# Fitting a nanobody loop to a type VI secretion protein

Our target was a protein from the bacterial type VI secretion system. Its site was a largely hydrophobic patch built from loops.

The target sequence: MGSPVSLKGHMHVCPKVDPGPRPHIGGPVISTQQSFVTVDGIPIATVGDTCICTGVPTNDGIASGSTIANINGKSIARQGDPCDHGGKLTQGVPWLTFE

The starting nanobody: QVQLVESGGGLVQPGGSLRLSCAASGFTISSYSMAWFRQAPGKEREGVSWLNGSDGSTTYVDSVKDRFTISRHNANNTVYLQMNMLKPEDTAIYYCAASQIFAPYAPEKIYQYWGQGTQVTVSS

The predicted pose of the binder on its target:
């Protein structure tokens, strides 16, 4: 059973806290490397796409994704896939899943 | 303008063979995931065979494995489905489809472009 595909605008959570303290919190996927392959007009996210951390000026990235599905050689990102700061994507399209 | 045009369907006896062609225009098949789907009367459209246009790898649904072969000819921008040892259960409209998503056994929902279909009828 695969995991739901994540899109631009889907949220990630980020557990990281910078000194101060400054929690990263998390936020949506804000930039995708491609805009042509979409679900309902919204681009599919892939590994290396940018997520905002609303608590800090530094962006997060999608670290890994599907082992079998890709767009232009970049793995499709899914709900539950890890982000570079140690968090994960929390949303996906429930009817479109990949391992 | 993207276009997929299937051909090669027809009426054939059980045990016979047909070769389907899918001529693509408006994109290069080596940059796409190509697939054949089929829809039998009263049934949902189902995947048959998948070809990764970039590396040439192929997959098949179990019911056609060892009988059907998907292939391509990049110079003609055409995908083929060689169908051998045909059975009445293979009777369907066969569709060629293309997607920029590369996944084996990919469901029809991810395919961006579709042909109009070609009828294959296997009957004695």
């Amino acid at each position: 059973m695969g995991s739901p595909v994540s899109l631009k605008g889907h949220m990630h959570v980020c557990p990281k806290v910078d000194p101060g303290p400054r929690p990263h919190i998390g936020g949506p996927v804000i930039s995708t490397q491609q805009s042509f392959v979409t679900v309902d007009g919204i681009p599919i996210a892939t590994v290396g796409d940018t997520c905002i951390c609303t608590g800090v000026p530094t962006n997060d990235g999608i670290a890994s994704g599907s082992t079998i599905a890709n767009i232009n050689g970049k793995s499709i990102a899914r709900q539950g896939d890890p982000c570079d700061h140690g968090g994960k994507l929390t949303q996906g399209v429930p009817w479109l899943t990949f391992e | 303008q993207v276009q997929l045009v299937e051909s090669g369907g027809g009426l054939v006896q059980p045990g016979g063979s047909l070769r389907l062609s899918c001529a693509a225009s408006g994109f290069t098949i080596s940059s796409y995931s190509m697939a054949w789907f089929r829809q039998a009367p009263g049934k949902e459209r189902e995947g048959v065979s998948w070809l990764n246009g970039s590396d040439g790898s192929t997959t098949y649904v179990d019911s056609v494995k060892d009988r059907f072969t998907i292939s391509r000819h990049n110079a003609n921008n055409t995908v083929y489905l060689q169908m051998n040892m045909l059975k009445p259960e293979d009777t369907a409209i066969y569709y060629c489809a293309a997607s920029q998503i590369f996944a084996p056994y990919a469901p029809e929902k991810i395919y961006q472009y579709w042909g109009q279909g070609t009828q294959v009828t296997v009957s004695s």

The nanobody met the site through its third binding loop, CDR3. Numbering runs sequentially along each chain, without an antibody scheme. Every structure and outcome here was computed rather than measured. Each variant was made from the best design so far, the parent, and compared with it.

## Q100H and A103T

We began with binder Q100, which rested on target V37, and binder A103, which lay against target A69 and F98. Benchmarked against the parent, the Q100H and A103T variant ranked far lower for predicted binding. No reliable pose emerged. A rigid ring or a branched threonine may have fitted poorly, but neither mutation was tested alone.

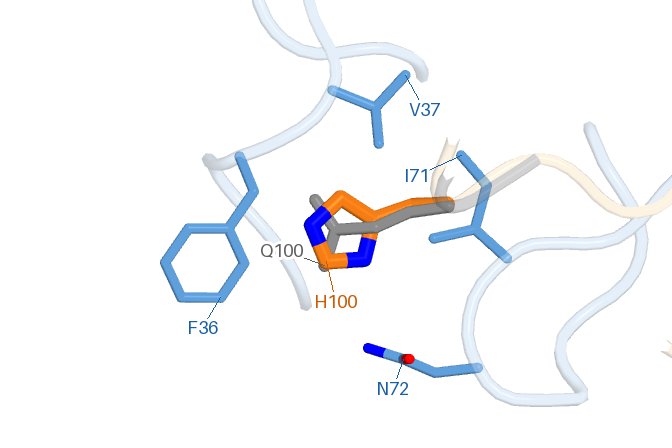
Q100H, with the old side chain gray, the new one orange, and target F36, V37, I71 and N72 blue. The close-ups each come from a single predicted structure, whose polar contacts are dashed; the description keeps to bonds found in a majority of the models.

## I110F

Next, I110F replaced an isoleucine that touched target L96. If this mutation was made, the prediction went, the nanobody would bind far worse. Its position on the target became uncertain. Both side chains are hydrophobic, so the ring's size or shape was the likelier problem.

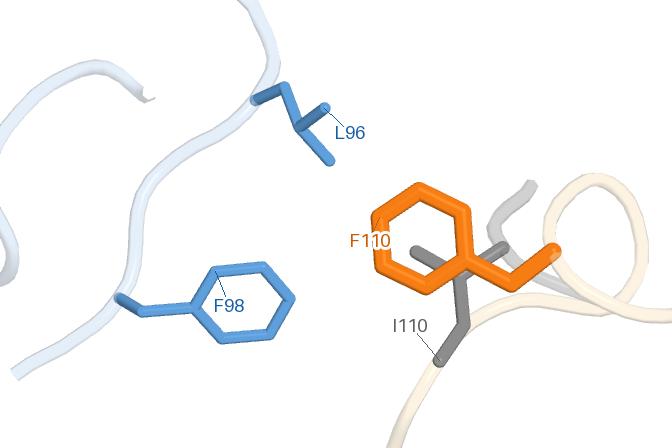
I110F beside target L96 and F98.

## K109Y

Binder K109 lay against target W95. Bearing K109Y, the nanobody was predicted to bind less strongly. It had no dependable pose to inspect. Lysine can offer tryptophan a flexible carbon chain and a positive charge, and tyrosine perhaps replaced these poorly.

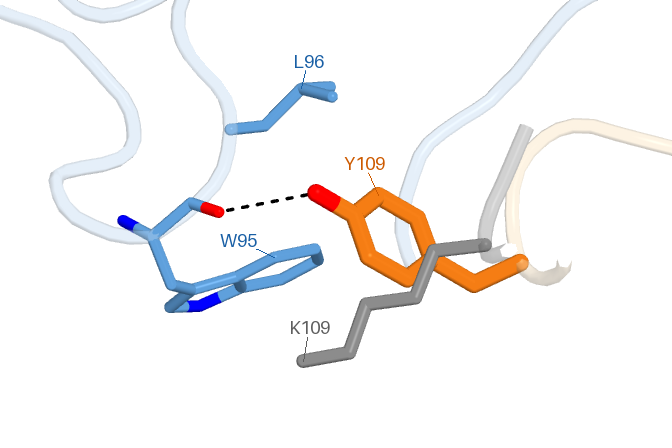
K109Y with target W95 and L96.

## P104W

P104W changed the proline sitting on target I68. In this binder, the mutation reduced predicted binding. The complex could not be modelled with confidence. Proline restricts the backbone, so its removal may have loosened a turn in CDR3.

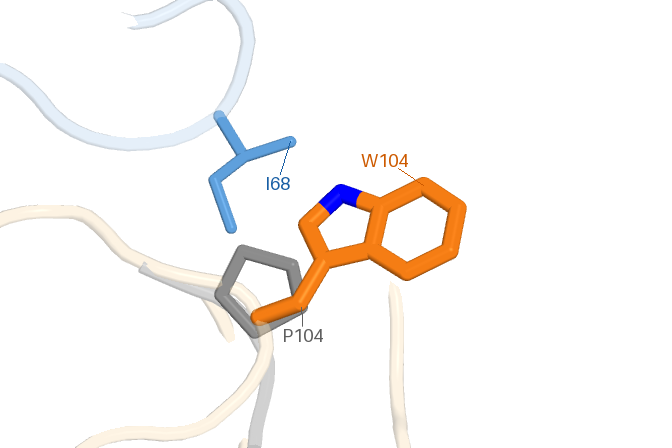
P104W next to target I68.

## P104M and Q112I

P104M changed that same contact with target I68, while Q112I replaced a glutamine that only grazed target F36 and V37. Should both be made, recognition was expected to deteriorate sharply. No clear binding arrangement was found. Losing proline was again a plausible cause, although Q112I may have contributed.

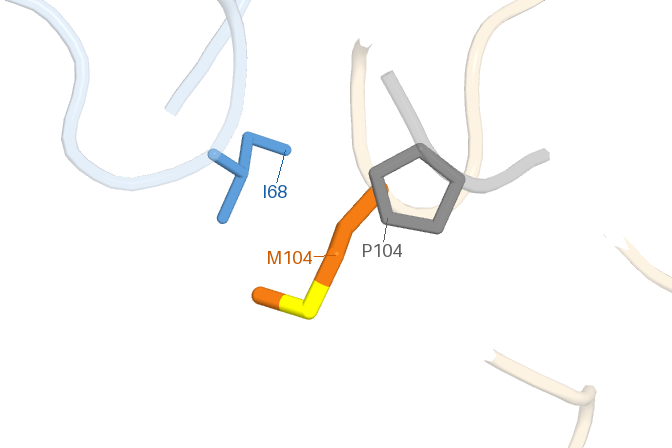
P104M beside target I68.

## I101F and A103M

Binder I101 nestled among target V37, I71, I76 and F98, and binder A103 met target A69 and F98. Note that I101F with A103M was expected to weaken the complex greatly. The resulting pose was unreliable. Both mutations added bulk around target F98, which suggested crowding by one or both.

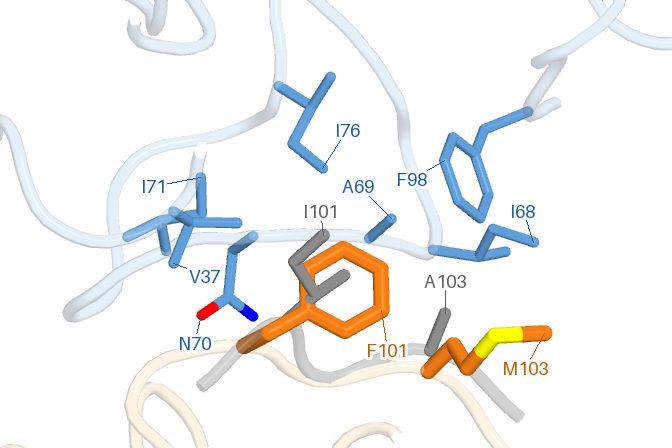
I101F and A103M among target V37, I68, A69, N70, I71, I76 and F98.

## P107M and K109Q

Binder P107 just brushed target F98, while binder K109 leaned on target W95. Set against the parent, the P107M and K109Q variant ranked about equally for predicted binding, so the starting design stayed. Methionine reached target W95 and L96, whereas glutamine held no lasting contact. A gain at one position may have offset a loss at the other.

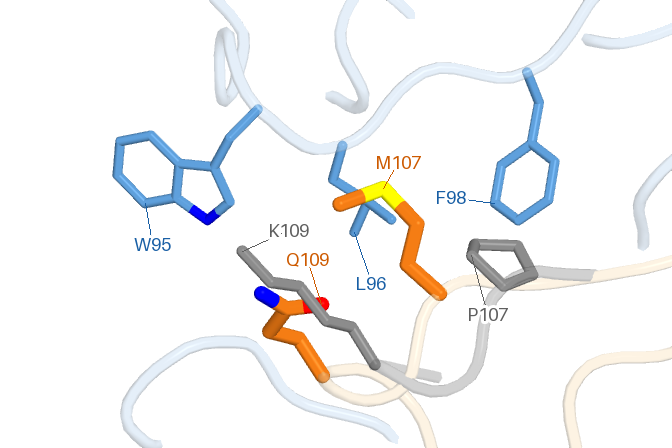
P107M and K109Q with target W95, L96 and F98.

## F102L

Binder F102 shared a backbone-to-backbone hydrogen bond with target N70. If F102L was made, the nanobody was predicted to bind far better, and this variant became the parent.

Leucine kept the hydrogen bond and also settled against target N70. Elsewhere, binder S54 in CDR2 gained a hydrogen bond to N70, binder P107 met target L96, and binder Q112 met target F36. The smaller side chain may have let the whole nanobody sit more snugly.

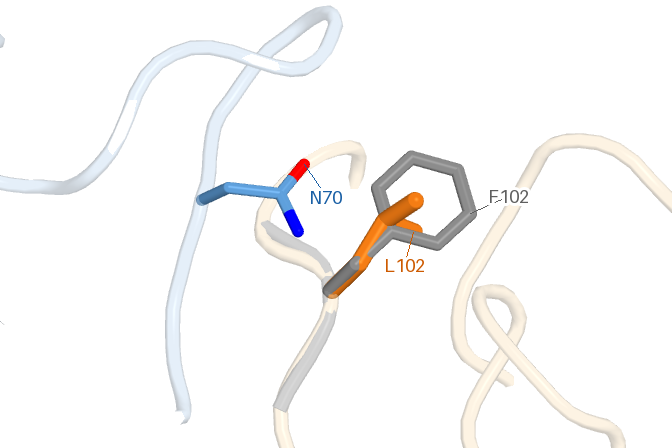
F102L beside target N70.

## L102F and A106G

L102F restored phenylalanine where leucine had touched and hydrogen-bonded to target N70, and A106G trimmed a residue with no consistent contact. Bearing both mutations, the nanobody bound with roughly unchanged predicted strength, and the parent was kept.

The backbone bond survived, and glycine made no steady contact. However, position 102 no longer packed against target N70, binder S54 lost its bond there, and binder I101 left target F98. These losses did not explain the tie. Glycine's flexibility perhaps compensated for the returning ring.

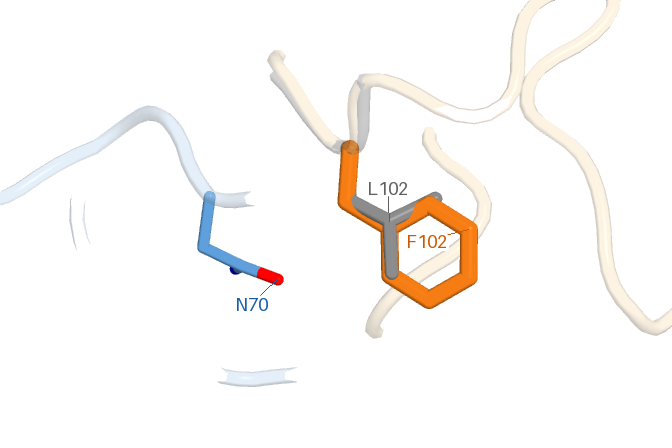
L102F next to target N70.

## P107E and K109Y

In the parent, binder P107 touched target L96, and binder K109 touched target W95. Here, P107E with K109Y sharply reduced predicted binding. No trustworthy pose remained. K109Y had already been unfavorable alone in the starting design, making it a suspect, but glutamate's share could not be separated.

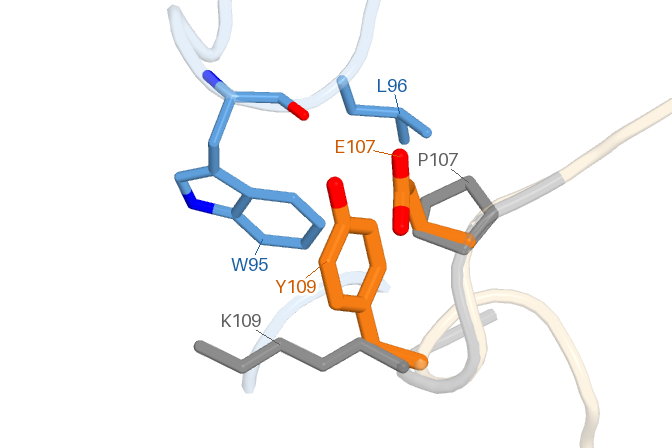
P107E and K109Y, overlaid on the parent's pose, with target W95 and L96.

## L102V and A103K

Binder L102 bonded to and rested on target N70, and binder A103 sat against target A69 and F98. Should L102V and A103K be made together, recognition was predicted to deteriorate severely. The nanobody could not be placed reliably. Lysine may have brought too much length and charge to a hydrophobic spot, or valine's branching may have disturbed the backbone bond.

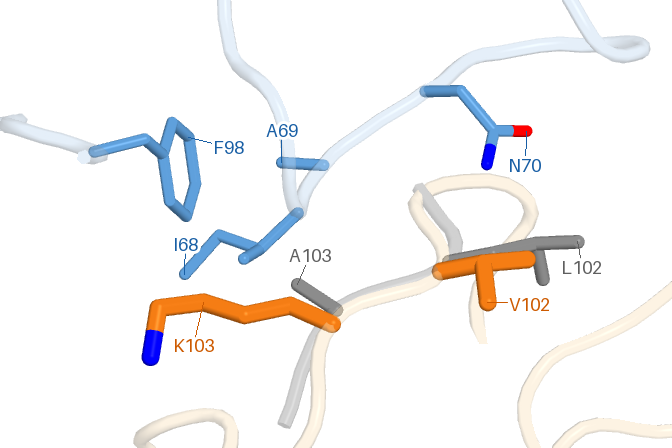
L102V and A103K among target I68, A69, N70 and F98.

## I101L and P107E

Binder I101 occupied the cluster of target V37, I71, I76 and F98, while binder P107 lay on target L96. Together, I101L and P107E were expected to strengthen the complex, and both were carried forward in the new parent.

Leucine kept the same partners, and glutamate lay against target W95. Binder Q112 traded its packing against target F36 for a hydrogen bond to that residue's backbone, and binder Y113 lost its contact with F36. A subtle reseating of the loop may have helped, though neither mutation could be credited alone.

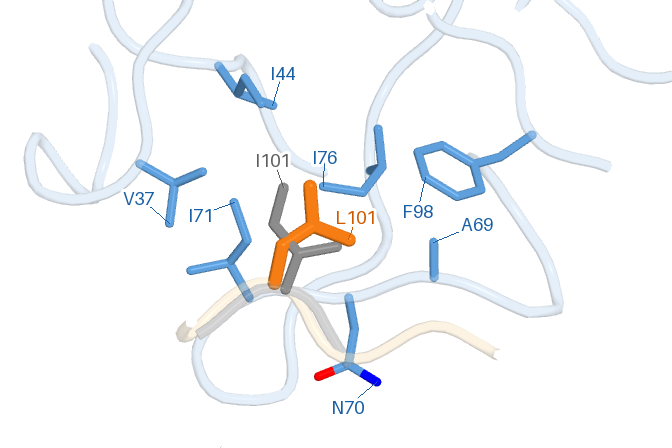
I101L among target V37, I44, A69, N70, I71, I76 and F98.

## L101Y

Binder L101 now contacted target V37, I71, I76 and F98. Benchmarked against the parent, the L101Y variant ranked far lower for predicted binding. It gave no convincing pose. Together with the earlier variant containing I101F, this suggested a pocket that accepted aliphatic side chains but had little room for rings. Burying tyrosine's hydroxyl could have added a cost.

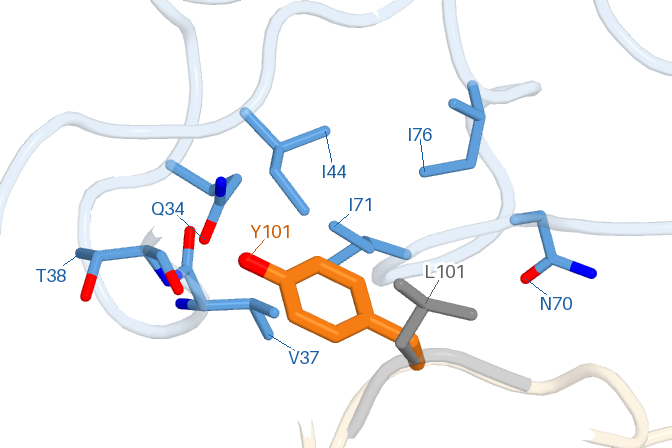
L101Y, overlaid on the parent's pose, with target Q34, V37, T38, I44, N70, I71 and I76.

## L102P and P104L

Binder L102 supplied the backbone bond to target N70, and binder P104 covered target I68. If L102P and P104L were made, the nanobody was expected to bind far worse. Its placement was left in doubt. Proline lacks an amide hydrogen and could have broken the backbone pairing, while P104L may have relaxed the turn.

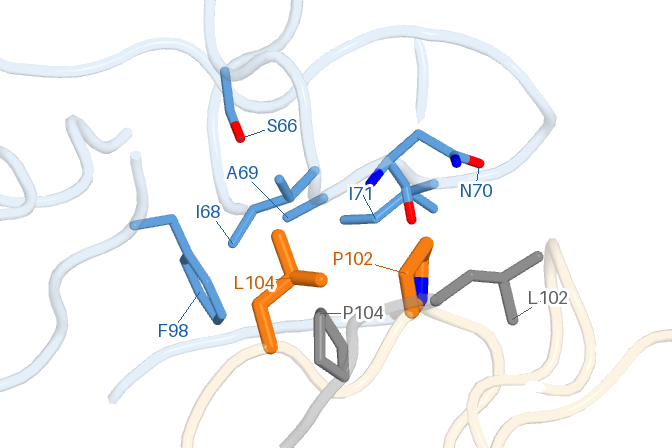
L102P and P104L, overlaid on the parent's pose, with target S66, I68, A69, N70, I71 and F98.

## E107W

Binder E107 rested on target W95. Bearing E107W, the nanobody was predicted to bind much less strongly. Tryptophan still touched target W95, but the hydrogen bond from binder S54 to target N70 disappeared. The bulky ring may have shifted the nanobody. That bond had also vanished in an earlier tie, so the contacts did not fully explain the drop.

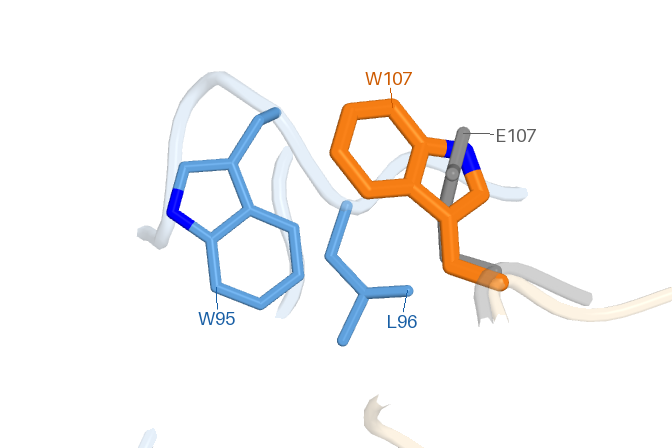
E107W beside target W95 and L96.

## P104V

P104V put a compact, branched side chain where proline met target I68. In this binder, the mutation greatly reduced predicted binding. No well-defined pose was obtained. Valine is close to proline in size, so bulk seemed an unlikely explanation. Loss of proline's backbone constraint was consistent with every replacement tried here.

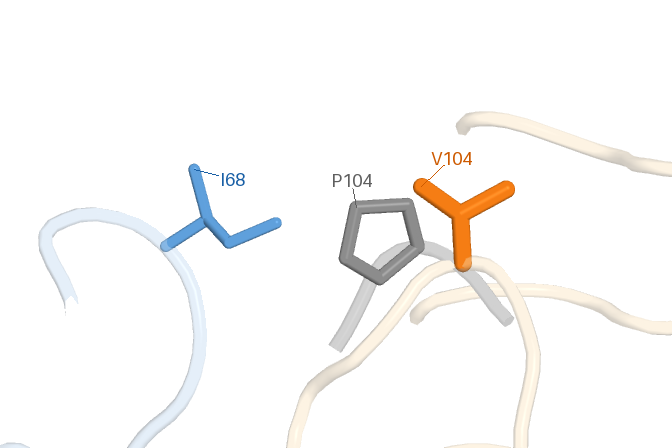
P104V with target I68.

## What the predictions favored

The best design carried I101L, F102L and P107E. It ranked far above the start for predicted binding, and its interface was modelled with confidence.

Its sequence: QVQLVESGGGLVQPGGSLRLSCAASGFTISSYSMAWFRQAPGKEREGVSWLNGSDGSTTYVDSVKDRFTISRHNANNTVYLQMNMLKPEDTAIYYCAASQLLAPYAEEKIYQYWGQGTQVTVSS

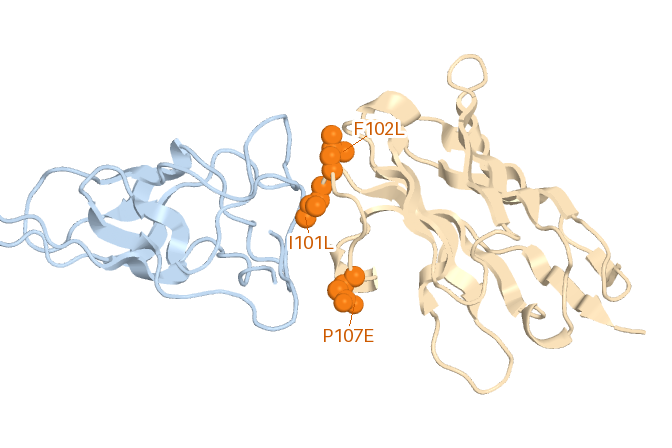
The whole final complex, with the target pale blue, the binder pale orange, and side chains that differ from the start as orange spheres.

So what did this target want? At binder position 101, the predictions favored leucine or isoleucine against target V37, I71, I76 and F98. At 102 they favored leucine, its backbone bonded to target N70, with binder S54 bonding to the same residue. Next came a small alanine at 103 against target A69 and F98, though it was never changed alone, and proline at 104 against target I68.

Around target W95 and L96, the favored binder residues were glutamate at 107, lysine at 109 and isoleucine at 110, although glutamate was only tested alongside other mutations. Binder Q100 and Q112 completed the interface at target F36.

The predictions argued against replacing binder P104 and against aromatic rings at 101, 107, 109 or 110. Hydrophobic as this site was, they favored modest side chains on a loop that kept its shape.